Q: The target is a Nudix hydrolase domain-containing protein from Lachnospiraceae, and the binder is a 76-residue minibinder.
Target sequence: MRLLKKITDMEILNKEGITEAEPRFAARAVMVNDNNEIAVMYSPVFHLYSLPGGGIQDGENRREAVKREVLEETGYLCEIVQELGYVYENRAHCDFVQYSYYYVVKTAGLQGQTNLEEDERKSGMHVQWHSLEETIRLITDPVHDTVQKKFIQAKDRTALEEFLRVRKTD
Starting binder: EYLSRFFTPKEVKLFRKAEKALDDYAKEHNPNGKITKADFEKVAKEFLKEHGGRSSYIIITALARRAFGDFDLPEQ

Co-folded model of the target and the binder:
Amino acid sequence: MRLLKKITDMEILNKEGITEAEPRFAARAVMVNDNNEIAVMYSPVFHLYSLPGGGIQDGENRREAVKREVLEETGYLCEIVQELGYVYENRAHCDFVQYSYYYVVKTAGLQGQTNLEEDERKSGMHVQWHSLEETIRLITDPVHDTVQKKFIQAKDRTALEEFLRVRKTD
Amino acid sequence: EYLSRFFTPKEVKLFRKAEKALDDYAKEHNPNGKITKADFEKVAKEFLKEHGGRSSYIIITALARRAFGDFDLPEQ
Repeated sequence: MRLLKKITDMEILNKEGITEAEPRFAARAVMVNDNNEIAVMYSPVFHLYSLPGGGIQDGENRREAVKREVLEETGYLCEIVQELGYVYENRAHCDFVQYSYYYVVKTAGLQGQTNLEEDERKSGMHVQWHSLEETIRLITDPVHDTVQKKFIQAKDRTALEEFLRVRKTD
Repeated sequence: EYLSRFFTPKEVKLFRKAEKALDDYAKEHNPNGKITKADFEKVAKEFLKEHGGRSSYIIITALARRAFGDFDLPEQ
């Protein structure tokens, strides 16, 4: 899978530094339904729109992880249409390294029951379905003042930019 | 993996520590086991004094919003 972008404290905080912390690996999705709408997760607690996905668990590969995460968060089974690439994050300010692998996935079948963790249920996190134009607006337009949200926004923006690029070549 | 969407593993541990402190206080002081805004502020101030830093403040703010919706802890 191709590297899309390195995101460091220089880009986000205007601070130099690189950490060698043990990396976390995550799988995330640009998820499209039959109406060409994109799945967007909204967190009321953080006032944040983000792409669905999460950490890769022991005993599963990246493709299994993205399918599991979108099912848990959206209630839909999915089929992987293509790979977009990965984003490397190096958050030296908090000693954190993450690889986020992005896929394009398509909904399969009817929506089932979501399987949100207790924290997700308590926090009201849920899926919304938006046009591509509105998805880009919701994820990329906000100006965040927290470091965590700035990194999340930057990596999801990168994935959406690549999605737009590959879509134009179809 | 809601918390890992926003927090590093180190920050998740700190989140759980704050969550436990609030839950323990609420169980001890309230019949319904839910924390009041006043008691939240008391526990949160003590937590921030002990741990400090930007991450602790963000964690407390998230817990306040989870418990009360629009509540933010006043700046110290």
Every structure and every binding outcome discussed here is a computer prediction; nothing was measured in the laboratory. The first design makes two edits, Y2H and T8W. Binder Y2, in helix 1, hydrogen-bonds to target S43 and packs against target F46, D119, E120, S123 and M125. Binder T8, in the loop after that helix, packs against target C94 and F96. How does the design fare?

A: It is a predicted loss, and the starting binder remains the current lead. The model no longer settles on a clear interface, so neither new side chain has contacts that can be trusted. One possible reason is that histidine offers a smaller, more polar ring than tyrosine, but the two edits can't be separated.

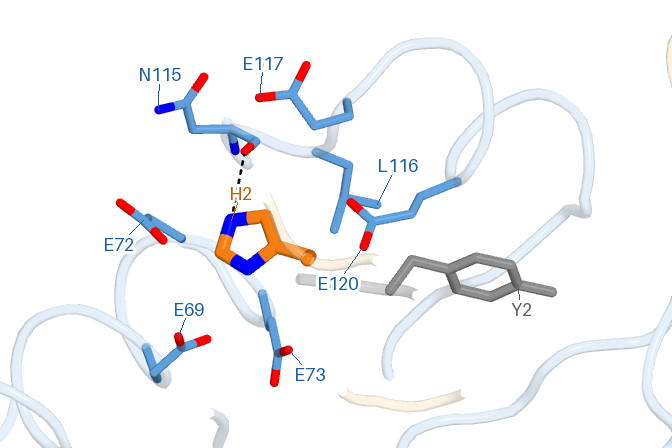
Close-up of Y2H, with the old side chain in gray, the new one in orange and target residues including E117 and E120 in blue. Only one of the repeated predictions is pictured each time, with dashes for its possible hydrogen bonds; some don't hold up in repeat predictions, and the text doesn't count them.

Q: The next design carries E19M and R66Q. Binder E19, in helix 2, sits near target D119, a like charge. Binder R66, in helix 4, forms a salt bridge with that same D119 and packs against target K122, whose charge matches its own. What happens?

A: Predicted binding is weaker, so the lead stays as it was. Again the interface is poorly defined. E19M removes a negative charge beside D119, which might have been expected to help, while R66Q gives up a salt bridge. The contacts don't settle which edit matters.

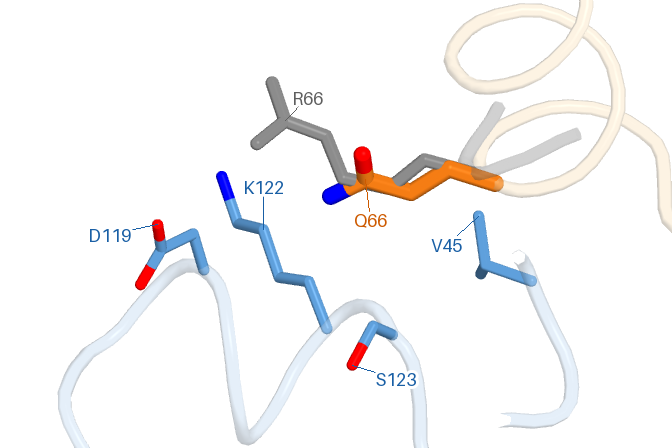
Close-up of R66Q, with target V45, D119, K122 and S123 drawn.

Q: Now E1Q and E11K. Binder E1, in the loop at the start of the chain, makes a salt bridge with target R24, packs on G55, hydrogen-bonds to the backbone of G55, and uses its own backbone to hydrogen-bond to E117. It also lies near E69, a like charge. Binder E11, in helix 2, hydrogen-bonds to target Q148.

A: This pair is predicted to be damaging, and the lead is unchanged. No dependable new contacts emerge. Neutral glutamine can't keep a salt bridge with R24, which may contribute, though E11K reverses a charge at the same time and could be just as responsible.

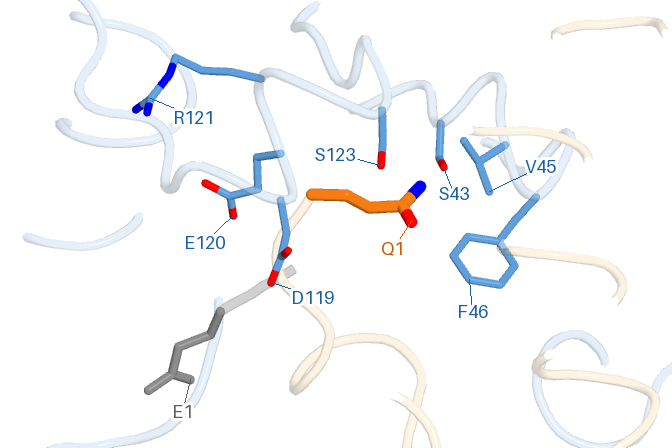
Close-up of E1Q, laid onto the earlier design's pose, with target residues including S43, F46, D119 and E120 drawn.

Q: The next design has three edits: S4R, R5Q and R66Q. Binder S4, in helix 1, hydrogen-bonds to target R24. Its neighbor R5 forms a salt bridge with target E73 and hydrogen-bonds to S50 and to the backbone of L51 and G53, but lies near the like-charged R28. R66 still pairs with D119 and sits against K122.

A: Predicted affinity rises sharply, and this becomes the current lead, carrying all three edits. The binder shifts on the target. R4 makes only light contact with C94, F96 and Q148, and Q5 only light contact with R91, Q148 and I152, while Q66 packs on V45 and K122. Elsewhere, binder E19 gains a salt bridge with K122, F6 gains packing on K149 but loses I152, and R65 gains packing on H47. T8 loses F96, and E1 loses its backbone bond to E117. A plausible reason is that R5Q and R66Q each remove a positive charge near a positive target residue, but the three edits share the credit.

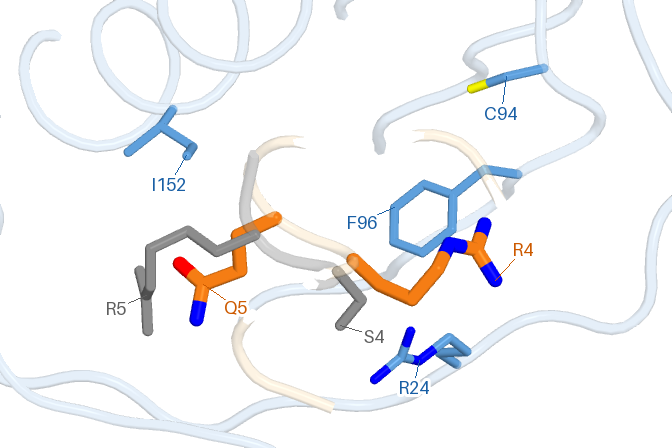
Close-up of S4R and R5Q, with the old binder laid onto the new pose and target R24, C94, F96 and I152 drawn.

Q: From that lead, consider Y2N, F7Y and A62M together. Binder Y2 now hydrogen-bonds to both S43 and S123 of the target and packs on F46, D119, E120, S123 and M125. Binder F7, in the loop after helix 1, packs on F46. Binder A62, in helix 4, lightly touches V45 and F46.

A: The design is a large predicted loss and isn't carried forward. The modelled interface loses its definition. Asparagine is small and polar and has no ring to cover F46, which may be part of the trouble, but the other two edits also alter contacts with F46.

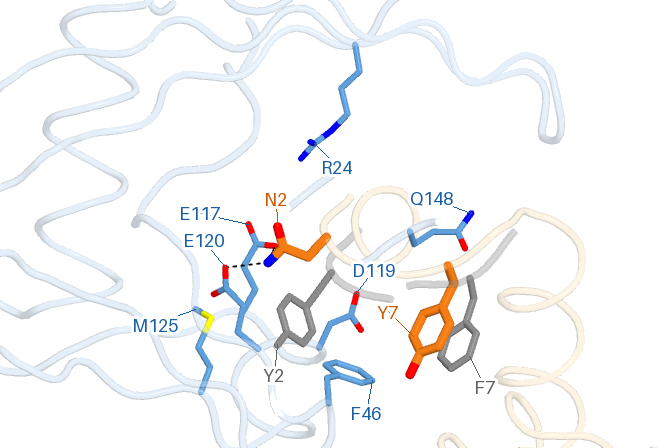
Close-up of Y2N and F7Y, with target residues including F46, D119, E120 and M125 drawn.

Q: Next come E19K and R54A. Binder E19 has its salt bridge with target K122, though it remains close to D119. Binder R54, in helix 4, forms a salt bridge with target D145 and hydrogen-bonds to that residue's backbone.

A: Predicted binding is much weaker, and the lead holds. The new side chains can't be placed reliably. Each edit removes a salt-bridge partner: lysine would set a positive charge near K122, and alanine has no charge to offer D145. That probably explains the loss, without showing how it divides between them.

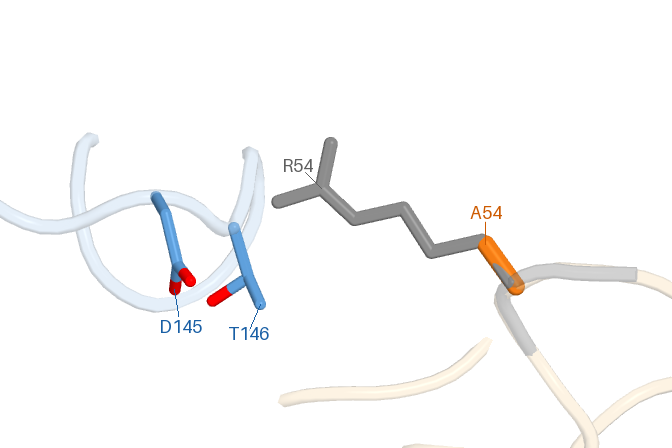
Close-up of R54A, laid onto the earlier design's pose, with target D145 and T146 drawn.

Q: A single edit now, Y2W. The tyrosine it replaces has the same contacts as before: hydrogen bonds to S43 and S123, and packing across F46, D119, E120, S123 and M125.

A: On its own, this edit is predicted to be strongly damaging, so Y2 stays. The model finds no clear way for the binder to sit. Tryptophan keeps an aromatic ring but is bulkier and lacks tyrosine's hydroxyl, so an aromatic ring alone seems not to be enough here.

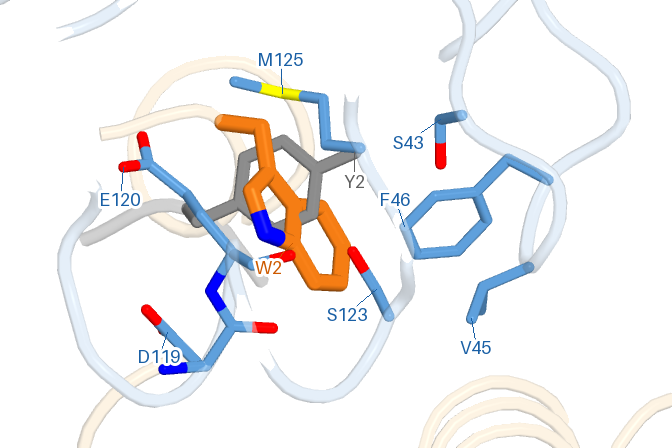
Close-up of Y2W, with target residues including S43, F46, D119 and S123 drawn.

Q: The next design makes the single edit R4A. In the current lead, binder R4 only grazes target C94, F96 and Q148.

A: The edit is predicted to be tolerated, with affinity essentially unchanged, and the lead keeps R4. The alanine lightly touches R24, R91 and F96, and binder A62 now packs on F46. The likely reading is that R4 contributes little, since it has only slight contacts to lose.

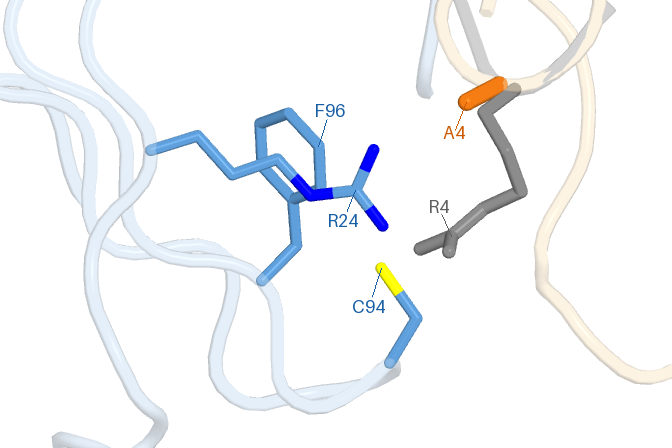
Close-up of R4A, with target R24, C94 and F96 drawn.

Q: F6I is next, again alone. Binder F6, in helix 1, packs on target F46, L48 and K149.

A: It is predicted to be strongly advantageous and is carried forward in a new current lead. I6 packs on the same three target residues. Around it, Y2 gains a backbone hydrogen bond to E117 but loses its contacts with S123, L3 now packs on F46, and Q5 gains a backbone hydrogen bond to R91. Isoleucine is smaller but still greasy, so it may keep the hydrophobic contact while letting its neighbors fit better.

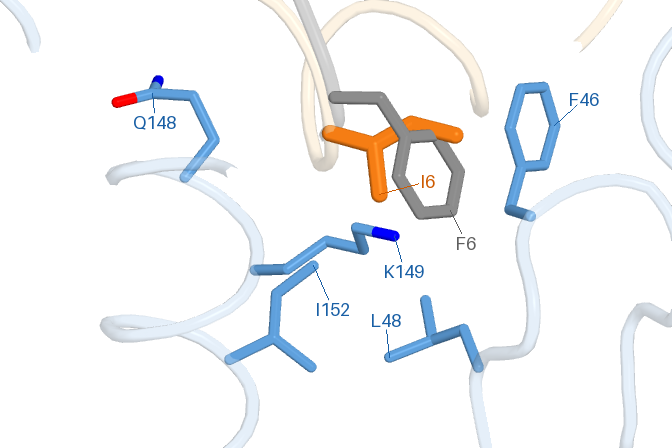
Close-up of F6I, with target residues including F46, L48 and K149 drawn.

Q: Y2T and I6F come together in the next design. Binder Y2 hydrogen-bonds to S43, packs on F46, D119, E120 and M125, and has its backbone bond to E117. I6 packs on F46, L48 and K149.

A: Predicted affinity falls steeply, and the lead keeps Y2 and I6. The contacts can't be read with any confidence. I6F reverses an edit that helped by itself, and threonine has no aromatic ring, so both changes could plausibly contribute.

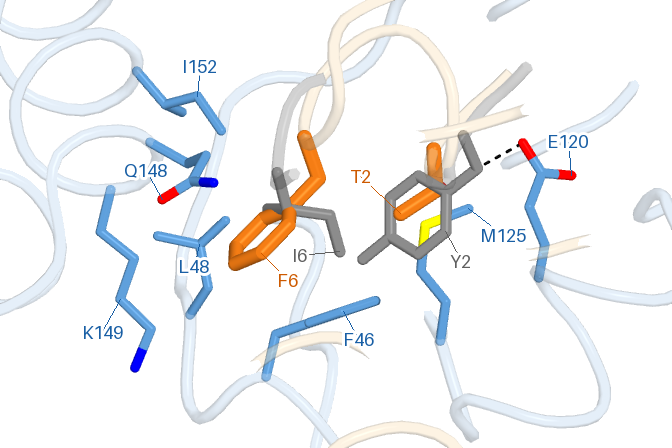
Close-up of Y2T and I6F, with target residues including F46, L48, E120 and K149 drawn.

Q: How does Y2W alone fare in this newer lead, where Y2 has the contacts just described?

A: It is a predicted loss, and Y2 remains. This time the placement is clear: W2 packs on S43, F46, E120, S123 and M125. It no longer hydrogen-bonds to S43, its backbone bond to E117 is gone, and binder F15, in helix 2, stops packing on F46. The larger ring still finds a surface, but probably doesn't make up for the lost polar contacts.

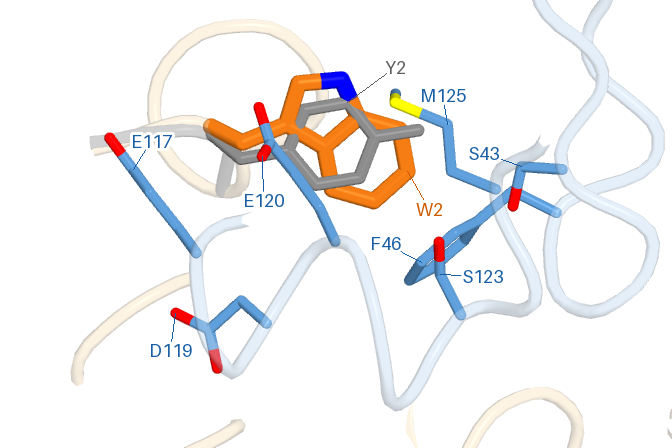
Close-up of Y2W in the newer lead, with target residues including S43, F46, E117 and M125 drawn.

Q: The next design combines Q5D, A62Y and R65T. The backbone of binder Q5 hydrogen-bonds to target R91, and its side chain to Q98 and K155. A62 packs on F46. R65, in helix 4, hydrogen-bonds to the backbone of V45 and packs on V45 and H47.

A: The combination is predicted to be highly damaging and is dropped. No trustworthy interface forms. Threonine is much shorter than arginine and may not reach the backbone of V45, but all three edits alter working contacts, so the blame can't be assigned.

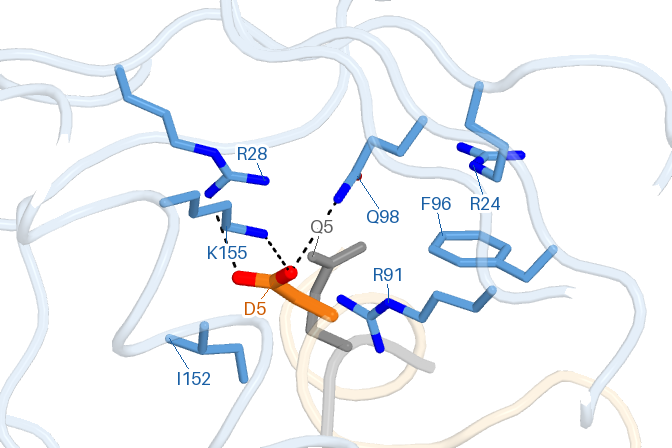
Close-up of Q5D, with target residues including R91, Q98 and K155 drawn.

Q: What about F71Y by itself? Binder F71 lies in a loop near the end of the chain and has no steady contact with the target.

A: Predicted binding is about level with the current lead, which stays in place. Y71 makes no steady target contact either. Y2's backbone bond to E117 disappears from the model without a clear effect on the result. An edit away from the interface might well be this quiet.

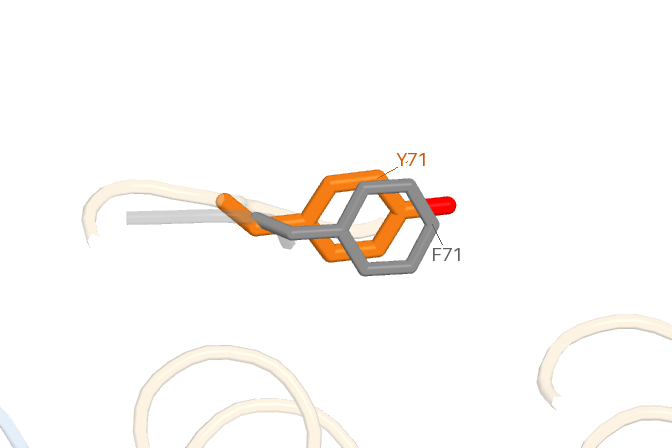
Close-up of F71Y, with no target residue close enough to be drawn.

Q: Now E1D with Y2E. Binder E1 barely reaches target E117, while Y2 bonds to S43 and E117 and packs on F46, D119, E120 and M125.

A: This is a large predicted loss, and neither edit is kept. D1 does gain a salt bridge with R24 and a backbone bond to E117. E2 hydrogen-bonds to S43 and S123 but packs only on F46, and F15 loses its packing there. A likely reason is that glutamate puts a negative charge near D119 and E120 and gives up the ring.

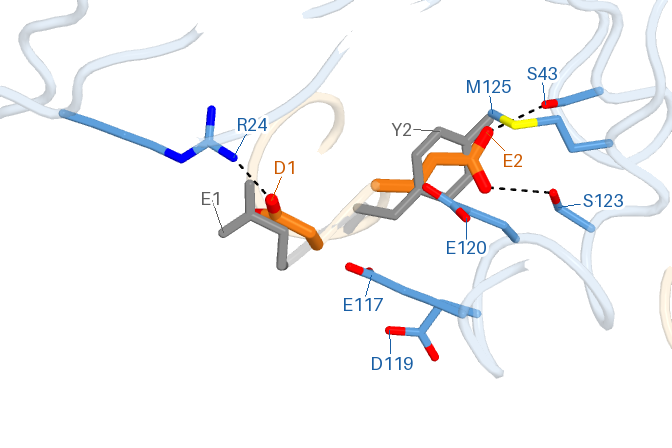
Close-up of E1D and Y2E, with target residues including R24, S43, D119 and E120 drawn.

Q: Y2W returns, paired with E11K. Y2's contacts are unchanged, and binder E11 now only lightly touches target Q148.

A: Predicted binding is far weaker, and the lead stands. The interface is again unclear. Y2W has already lost alone in this lead, so it probably accounts for some of the damage; what E11K adds is uncertain.

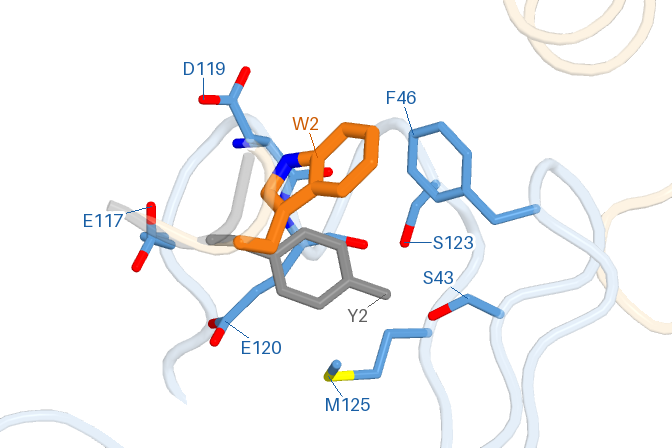
Close-up of Y2W, laid onto the earlier design's pose, with target residues including F46, E117, E120 and S123 drawn.

Q: P9K and F71Y are made together next. Binder P9, at the start of helix 2, barely meets target C94, and F71 has no steady contact.

A: The pair is a predicted gain, and both edits enter the new current lead. Neither K9 nor Y71 holds a steady target contact, while Y2 loses its backbone bond to E117 and T8 loses packing on Q148. The contacts therefore don't explain the improvement. F71Y alone was neutral in the same lead, which points toward P9K, or toward the two acting together.

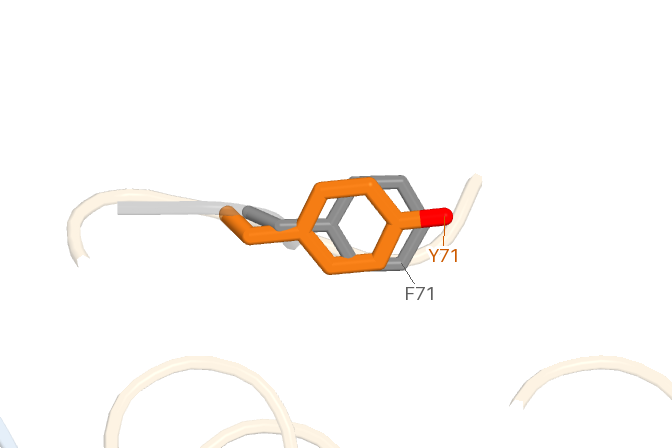
Close-up of F71Y in the paired design, with no target residue close enough to be drawn.

Q: And Y2E with Q5L? Y2 hydrogen-bonds to S43 and packs on F46, D119, E120 and M125. Q5 keeps its backbone bond to R91 and its side-chain bonds to Q98 and K155.

A: It is predicted to be severely damaging, and the lead is unchanged. No reliable contacts replace the old ones. Leucine's side chain can't hydrogen-bond to Q98 or K155, and glutamate brings a negative charge toward D119 and E120, so both edits may hurt.

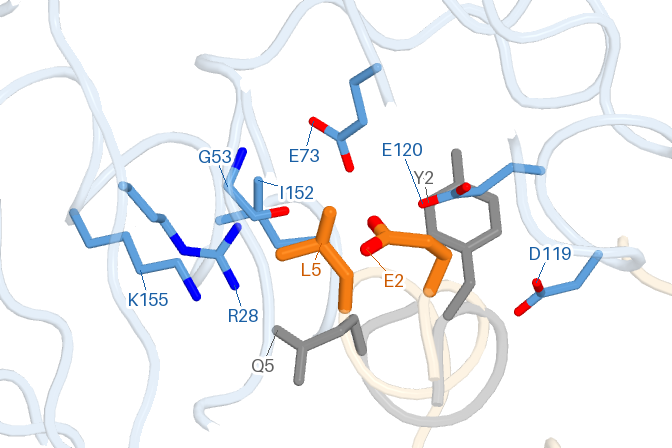
Close-up of Y2E and Q5L, with target residues including D119, E120 and K155 drawn.

Q: Which design is best overall, and what does it carry?

A: The best is the one that added P9K and F71Y. Relative to the start it has S4R, R5Q, F6I, P9K, R66Q and F71Y, and its predicted binding is far stronger.
Best design: EYLRQIFTKKEVKLFRKAEKALDDYAKEHNPNGKITKADFEKVAKEFLKEHGGRSSYIIITALARQAFGDYDLPEQ

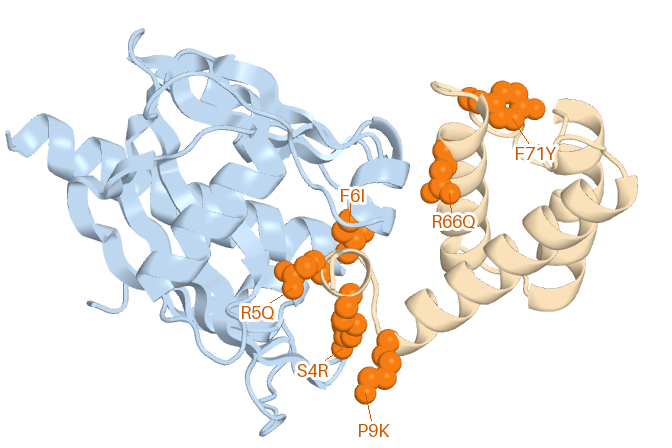
The whole final complex, with the target in pale blue, the binder in pale orange and the side chains that differ from the start as orange spheres.

Q: What, then, does this target want from a binder?

A: The predictions favor a greasy patch centered on target F46, ringed by well-matched polar contacts. Position 2 is the most tested, and tyrosine is favored there: it combines a ring over F46 with a hydrogen bond to S43. Tryptophan loses even alone, and histidine, asparagine, threonine and glutamate all appear only in losing combinations. Position 6 favors isoleucine over phenylalanine, so more bulk isn't automatically better.

Position 5 seems to suit glutamine, which bonds to Q98 and K155; aspartate and leucine lose there, though always alongside other edits. In helix 4, a small A62 against F46 and a long R65 reaching the backbone of V45 look worth keeping, with the same caution. E19 pairs with K122 despite its closeness to D119, and both replacements lose in company. R16 forms a salt bridge with D119, but no edit tests it.

Q66 belongs to both a losing pair and a winning trio, so its value appears to depend on its surroundings. Position 4 tolerates alanine, and position 71 tolerates tyrosine. P9K may help, for reasons the contacts don't show.

What to avoid, on these predictions, is trading Y2 for a bulkier ring, a small polar residue or an acid, and placing charges beside like charges on the target without a compensating partner. A new salt bridge is no guarantee either: D1 gains one with R24 in a design that still loses badly.